Minibinder mutations against a HicB-like antitoxin

A tryptophan on one of the target's strands offers a binder both a broad aromatic face and a hydrogen bond donor. The target is a HicB-like antitoxin domain-containing protein from Nitrososphaera viennensis, and the design is a 74-residue minibinder. Every structure and binding verdict here comes from computation, with nothing measured by experiment.

Target sequence: MALYNFTIKIEYEDGWYSVQCAELPGAVSQGKTLDEAMANIKEAIEGYIEAFPQEFQKVRSKVQVKNKVLEQKTVIEISSA

Starting binder: NEVEVNEEGLRRFLARRAKFMARLVLSGHEKGVKKLKSRLRSAFRSEGLSEEEVEEIMKEFERLLEEELKKALQ

Computed backbone of the complex, before any changes:
């Protein structure tokens, strides 16, 4: 079993989160909450890989988690230094 | 050489996206619907599909979306 760490571009506008996978641009989705949008983009990525398996193979080594260490970036708002 | 598409996988992908899109339509999120369709078109073009192939896929997607909306209104 292999783990893959995809980059998700997130926009918030008009009360909705719009999400897109940077490595697989056809994997796009939306959600009313960030949690929903992230769940929905996971489903979209899985479906996109089924539709375009060679596009996934092109990025596979770049996104594959290789040493059981998953690195994640997060955004934190800090009001003051 | 050319973009290789898993036909069954594409059909399932489009069906899932259509079901999801129908929920957006029924919730009144018209801007989100337009945005998703535009992004799907752009993505298919970037995969190297011809304009004819993109239109064929989007036509099938619209058909599936219409079917999902009819189900919801029954």
């Amino acid at each position: 079993m292999a783990l893959y760490n995809f980059t998700i571009k997130i926009e918030y506008e008009d009360g909705w989160y719009s999400v897109q996978c940077a490595e697989l641009p056809g994997a796009v989705s939306q959600g009313k909450t960030l949690d929903e949008a992230m769940a929905n983009i996971k489903e979209a990525i899985e479906g996109y890989i089924e539709a375009f398996p060679q596009e996934f193979q092109k990025v596979r080594s770049k996104v594959q988690v290789k040493n059981k260490v998953l690195e994640q970036k997060t955004v934190i708002e800090i009001s003051s230094a | 050489n050319e973009v290789e598409v898993n036909e069954e996988g594409l059909r399932r992908f489009l069906a899932r996206r259509a079901k999801f899109m129908a929920r957006l339509v029924l919730s009144g999120h018209e801007k989100g619907v337009k945005k998703l369709k535009s992004r799907l078109r752009s993505a298919f073009r970037s995969e190297g599909l011809s304009e004819e192939e993109v239109e064929e896929i989007m036509k099938e997607f619209e058909r599936l979306l219409e079917e999902e909306l009819k189900k919801a209104l029954q």

The binder begins with a loop, followed by two helices. Its first helix runs from the target's helical surface, around Ala51, to that tryptophan, Trp16, and its second crosses the target's strands. Each candidate mutates the running best, initially the starting binder, and is compared with it.

1. R16P+R17E+A43T. In the binder's first helix, Arg16 forms a salt bridge with target Glu50 and Arg17 hydrogen-bonds to target Ser29; in the second, Ala43 rests on target Pro25. The combination is predicted to be severely damaging. No reliable bound arrangement emerges. Proline may break the helix, and glutamate may be repelled by this acidic surface, but no single mutation can be blamed.

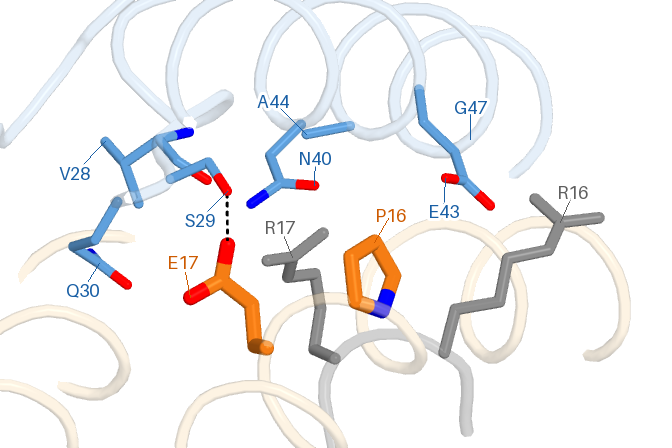
R17E and R16P near target Ser29, Glu43 and Gly47, with old side chains gray, new ones orange and target residues blue. The close-ups each come from a single predicted structure, whose polar contacts are dashed; a bond that most other predictions lack is treated as absent in the text.

2. H29M+F44L. Binder His29, in the loop between the helices, lies against target Trp16 and hydrogen-bonds to it and to target Gln30. Binder Phe44 contacts target Phe52. This pair is predicted to be damaging. Methionine touches Trp16 and target Lys32 without the hydrogen bonds, and leucine still meets Phe52. Lost polar contacts or reduced aromatic packing could each be responsible.

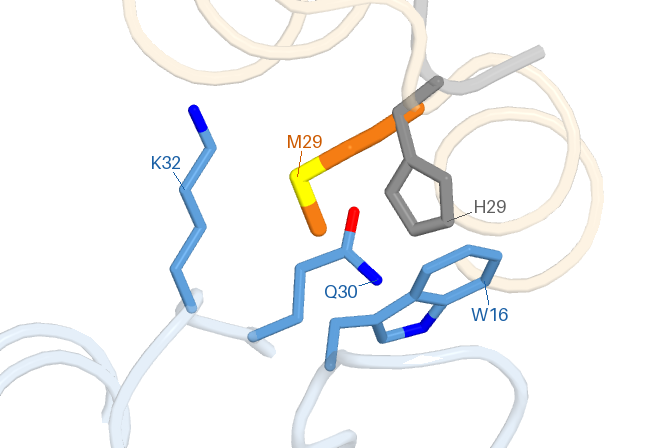
H29M beside target Trp16, Gln30 and Lys32.

3. H29N. The same histidine, with its contacts to target Trp16 and Gln30, changes alone. The prediction is that this is damaging. Asparagine still touches Trp16 and bonds to Gln30, but the hydrogen bond to Trp16 goes, as does a distant one from binder Glu4 to target Gln54. A small amide seems an incomplete substitute for the imidazole ring.

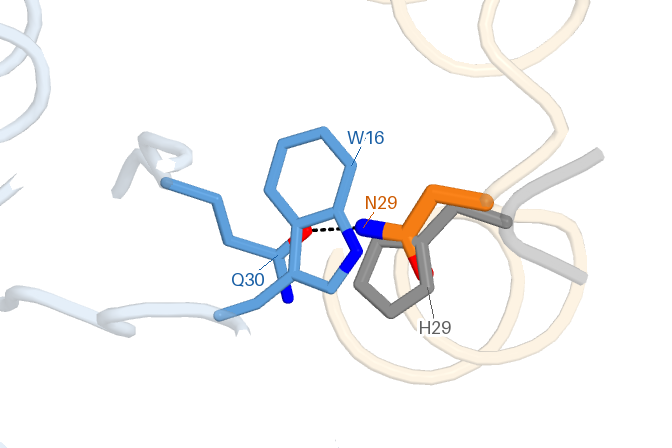
H29N with target Trp16 and Gln30.

4. G32Q+K35N. In the second helix, binder Gly32 makes a backbone hydrogen bond to target Gln30, while Lys35 pairs with target Glu11 and Glu13 and touches Ser18. Together the mutations are predicted to be damaging. The new glutamine lies against target Trp16 and Gln30, the asparagine only grazes Gln30, and binder His29 loses its bond to Trp16. Crowding near the tryptophan is one possible cause.

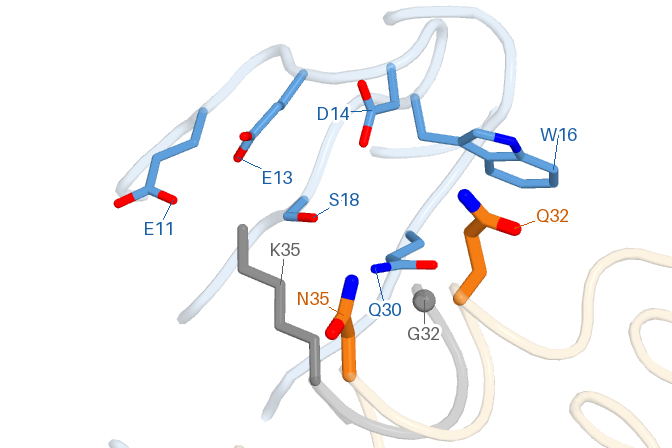
K35N and G32Q near target Glu11, Glu13, Trp16 and Gln30.

5. F20M+L24E+K35L. Binder Phe20 sits on target Gln30 and Leu24 on target Trp16, both from the first helix, and Lys35 holds its salt bridges to target Glu11 and Glu13. The set is predicted to be highly advantageous and becomes the running best. Met20 reaches target Gln30 and Asn40, Glu24 stays on Trp16, and Leu35 just brushes target Ser18. Binder Phe13 gains target Ala44, and binder Arg16 gains a salt bridge to target Glu43. The first helix may be seated better, though the credit cannot be divided. The bridges from Lys35 appear dispensable in this setting.

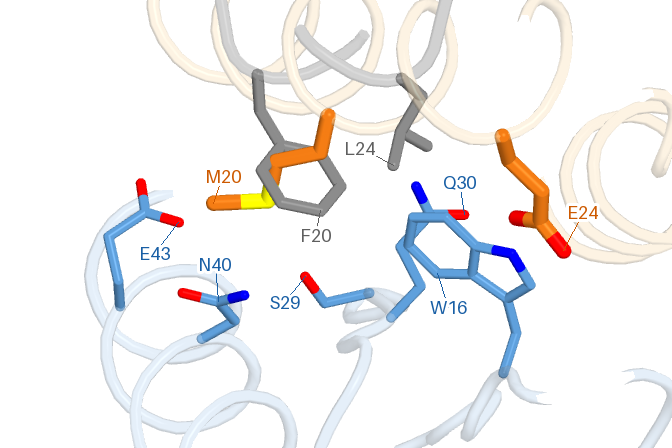
F20M and L24E near target Trp16, Gln30 and Asn40.

6. A43I. The methyl group of binder Ala43 touches target Pro25. Isoleucine here is predicted to be severely damaging, and the binder no longer settles into a dependable position. The helix probably passes too close to this target loop for a branched side chain, which would also fit the result with threonine in candidate 1.

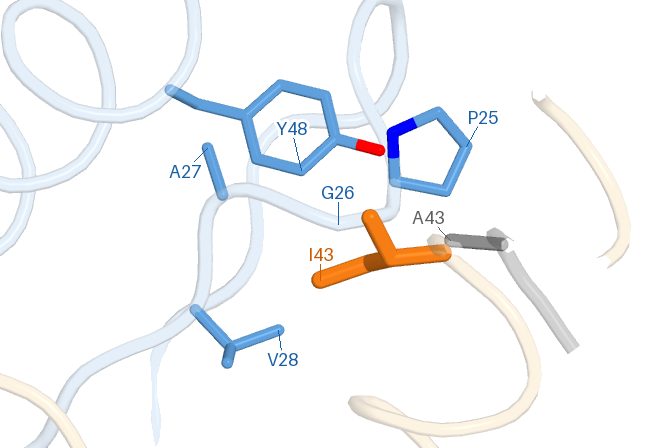
A43I beside target Pro25, Gly26 and Tyr48.

7. K31L. Early in the second helix, binder Lys31 now forms a salt bridge with target Glu13. The swap is predicted to be strongly damaging. Leucine finds no lasting partner, and binder Ala43 loses target Pro25. A positive charge beside the target's Glu13 and Asp14 plausibly anchors this end of the helix.

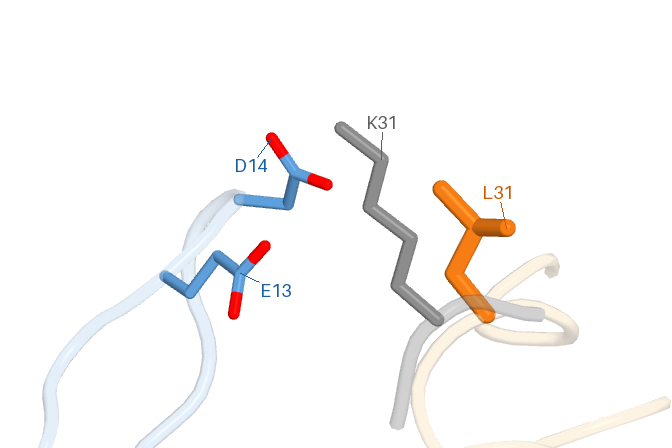
K31L near target Glu13 and Asp14.

8. G9K+F13M. In the first helix, binder Gly9 skims target Gly47, Glu50 and Ala51, while Phe13 covers target Ala44, Gly47 and Tyr48. This candidate is predicted to be severely damaging. Its placement on the target is too uncertain to describe. Lysine may be too large where the helices approach, or methionine may poorly replace a flat ring over Gly47.

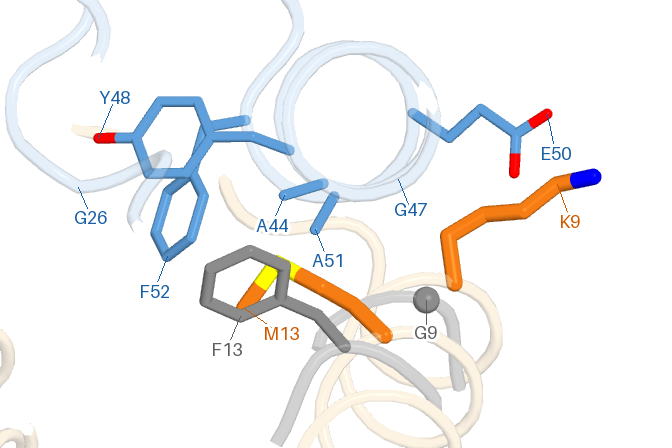
F13M and G9K facing target Gly47, Tyr48, Glu50 and Ala51.

9. E4L+A43V. Binder Glu4, in the opening loop, touches target Gln54, and binder Ala43 touches target Pro25. The two changes are predicted to be heavily damaging, with no trustworthy complex resulting. Valine branches like the threonine and isoleucine tried at position 43, making it the likelier cause, although E4L is not tested alone.

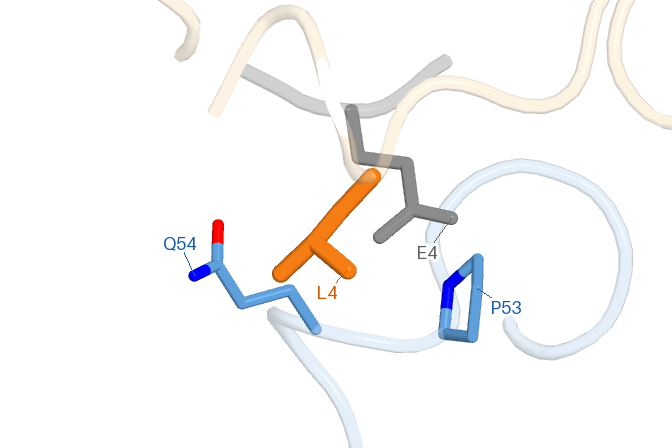
E4L near target Pro53 and Gln54.

10. H29L. In the running best, binder His29 leans on target Trp16 without its earlier hydrogen bonds. Leucine is predicted to be strongly damaging. It keeps the Trp16 contact, but binder Arg17 loses a hydrogen bond to the backbone of target Val28. The local contacts explain little; with methionine and asparagine in mind, a compact polar ring may suit this loop best.

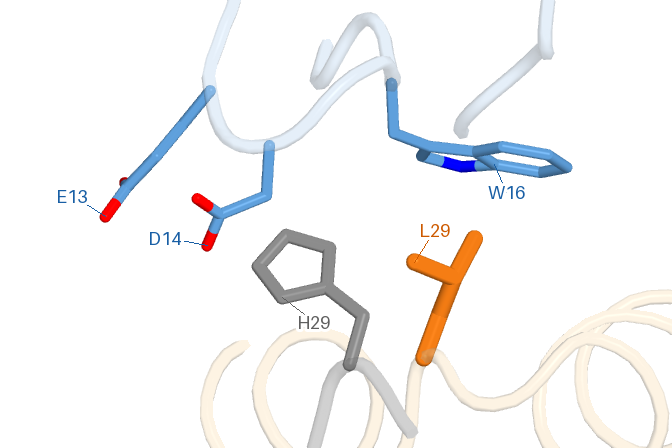
H29L with target Glu13, Asp14 and Trp16.

11. M20G. Binder Met20 lies across target Gln30 and Asn40. Removing its side chain is predicted to be advantageous, and this candidate is the new running best. Glycine hardly reaches Gln30, but binder Glu24 now hydrogen-bonds to that residue, while binder Ala43 loses target Pro25. Although glycine usually destabilizes a helix, the space it frees may let this one settle against the target's strand.

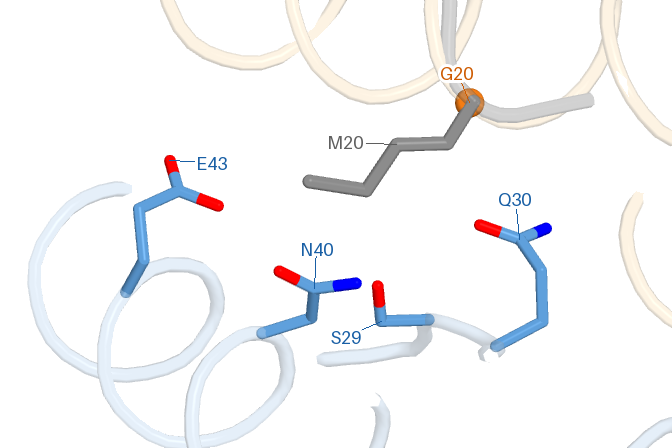
M20G near target Ser29, Gln30 and Asn40.

12. G9A+E47I. Binder Gly9 makes only glancing contact with target Gly47, Glu50 and Ala51. Binder Glu47, ending the second helix, hydrogen-bonds to target Tyr48 but sits close to the like-charged target Glu55. The pair is predicted to be advantageous and is carried forward. Ala9 fits against Glu50 and Ala51, Ile47 meets target Phe52 and Glu55, and binder Ala43 regains target Pro25. Filling a small gap and trading repulsion for nonpolar contact could both contribute.

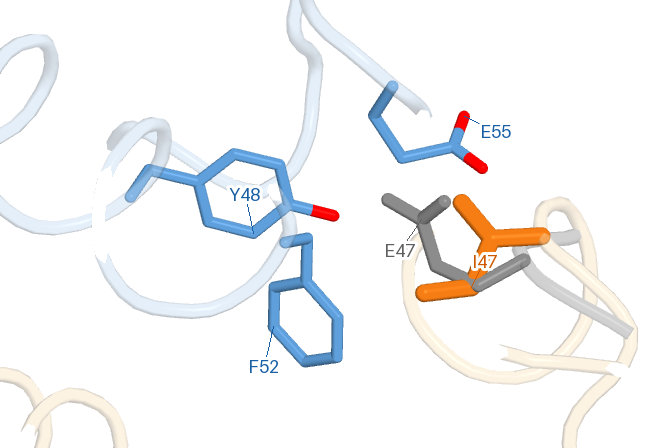
E47I with target Tyr48, Phe52 and Glu55.

13. V5I+N6I+F13W. Binder Val5 touches target Phe52, Asn6 makes a backbone-to-backbone hydrogen bond with target Ala51, and Phe13 covers target Ala44, Gly47 and Tyr48. The trio is predicted to be strongly damaging. Tryptophan adds target Gly26 and bonds to the Ala44 backbone, but Ile5 and binder Val3 leave Phe52, and Ile6 scarcely reaches Ala51. The opening loop seems to peel away, whether from its own mutations or from the larger ring.

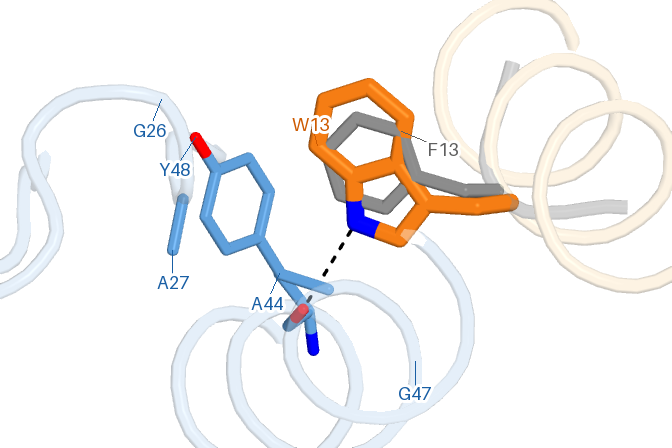
F13W among target Gly26, Ala44, Gly47 and Tyr48.

14. E4W+R17W. Binder Glu4 touches target Gln54. Binder Arg17 bonds to the backbone of target Val28, lies against Val28 and Ala44, and forms a salt bridge with target Glu43. The prediction for this pair is strongly damaging. Binder Trp4 moves to target Pro53, and Trp17 keeps the packing but loses arginine's polar links. Binder Glu24 and Ser27 also lose hydrogen bonds to target Gln30 and Trp16, respectively, suggesting that the first helix shifts.

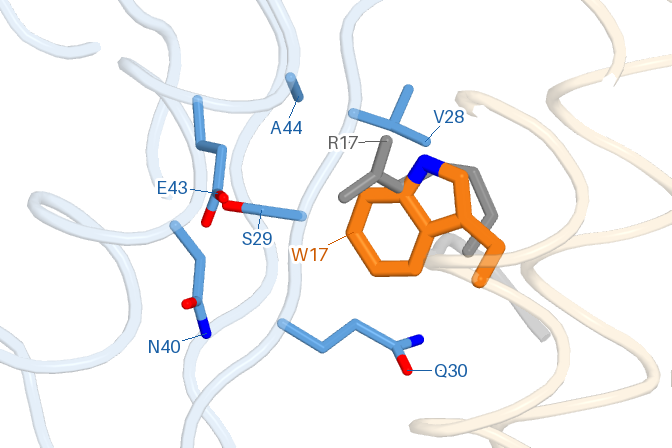
R17W near target Val28, Ser29, Glu43 and Ala44.

15. F13L+S27F+H29Y. Binder Phe13 spans target Ala44, Gly47 and Tyr48, while Ser27 hydrogen-bonds to target Trp16 and His29 rests against it. These mutations are predicted to be very damaging. Leu13 no longer reaches Ala44, and Phe27 and Tyr29 both touch Trp16 without a hydrogen bond. Extra aromatic bulk around the tryptophan apparently does not make up for what is lost, though the effects are not separable.

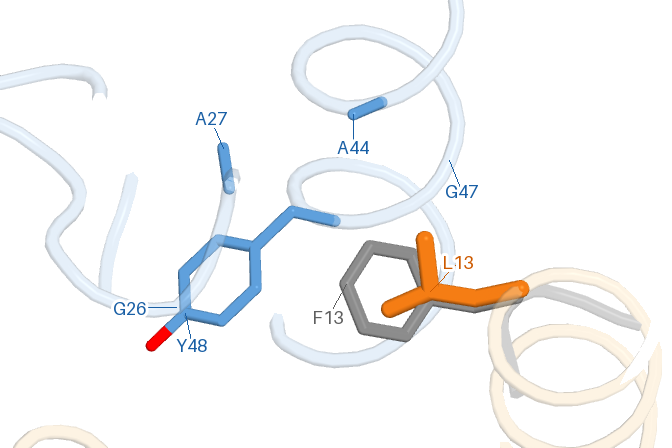
F13L near target Ala44, Gly47 and Tyr48.

16. R17Y+H29W+R39Y. Binder Arg17 links target Val28 and Glu43, and His29 touches target Trp16. Binder Arg39, though near target Lys9, pairs with target Glu11, bonds to Gln20 and lies on Val28. Here the changes are predicted to be severely damaging. Tyr17 bonds to the target backbone at Gly26 and Val28, Trp29 touches Trp16 and Gln30, and Tyr39 keeps only a hydrogen bond to Glu11. The arginine salt bridges vanish, along with the bonds from binder Glu24 and Ser27, so lost charge and added bulk are both plausible causes.

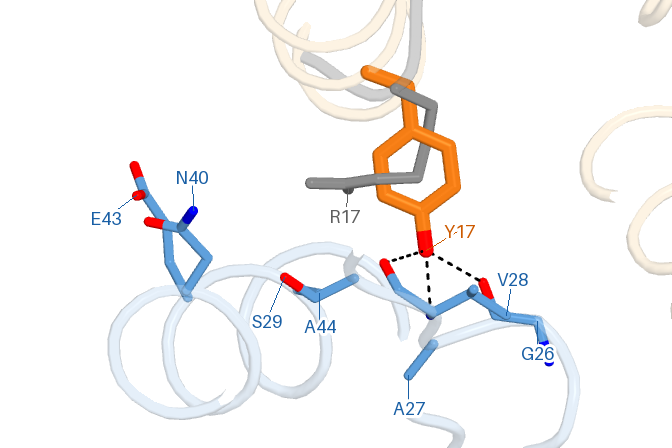
R17Y near target Gly26, Val28, Glu43 and Ala44.

17. L36T. From the second helix, binder Leu36 rests on target Val28. Threonine is predicted to be tolerated, with no clear change, so the running best stands. It only brushes target Val28 and Gln30, while binder Ser27 gains packing against target Trp16. Binder Arg39 and Leu40 also cover Val28, which may make the leucine expendable.

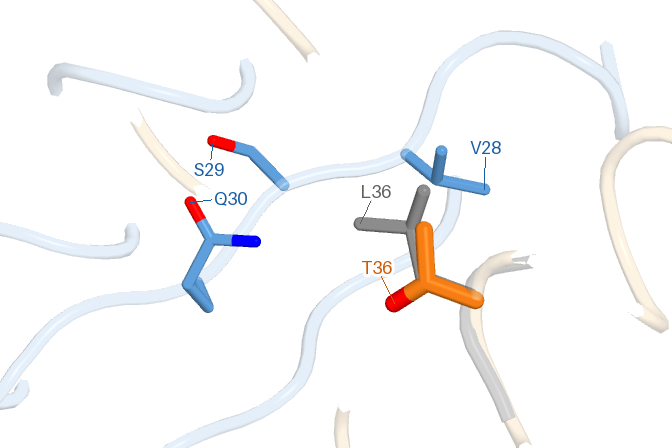
L36T with target Val28, Ser29 and Gln30.

The overall best is candidate 12, which carries G9A+F20G+L24E+K35L+E47I and is predicted to bind far better than the start, with a confidently modelled interface.

Final binder: NEVEVNEEALRRFLARRAKGMAREVLSGHEKGVKLLKSRLRSAFRSIGLSEEEVEEIMKEFERLLEEELKKALQ

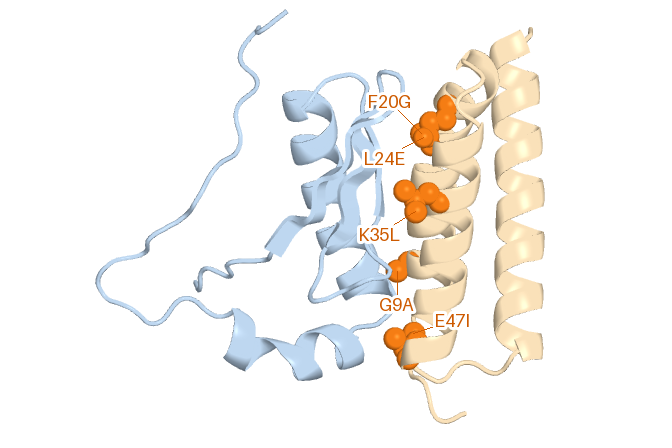
The final complex, with the target pale blue, the binder pale orange and side chains that differ from the start as orange spheres.

On the target's helical side, the predictions favor a nonpolar cluster around Phe52, supplied by binder Val3, Val5, Leu10, Phe44 and Ile47, with the binder's Asn6 backbone bonded to target Ala51. They favor phenylalanine at binder position 13, over target Gly47, though its replacements all come with other mutations. Small residues suit the close approaches: alanine at binder positions 9 and 43, and glycine at 20.

Around target Trp16 and Gln30, the preferred binder residues are polar: Glu24, Ser27 and His29. The target's acidic residues are met by positive charges, with binder Arg12 at Glu50, Arg16 and Arg17 at Glu43, Arg23 at Glu36, Lys31 at Glu13 and Arg39 at Glu11. Of these, only Lys31 is tested alone, and the bridges from binder position 35 can be given up. Binder position 36 accepts threonine as well as leucine.

The predictions argue against branched side chains at binder position 43, removing the charge at 31 and replacing His29. Less certainly, they discourage large aromatics in place of Ser27, Arg17 or Arg39, and an acidic residue facing target Glu55.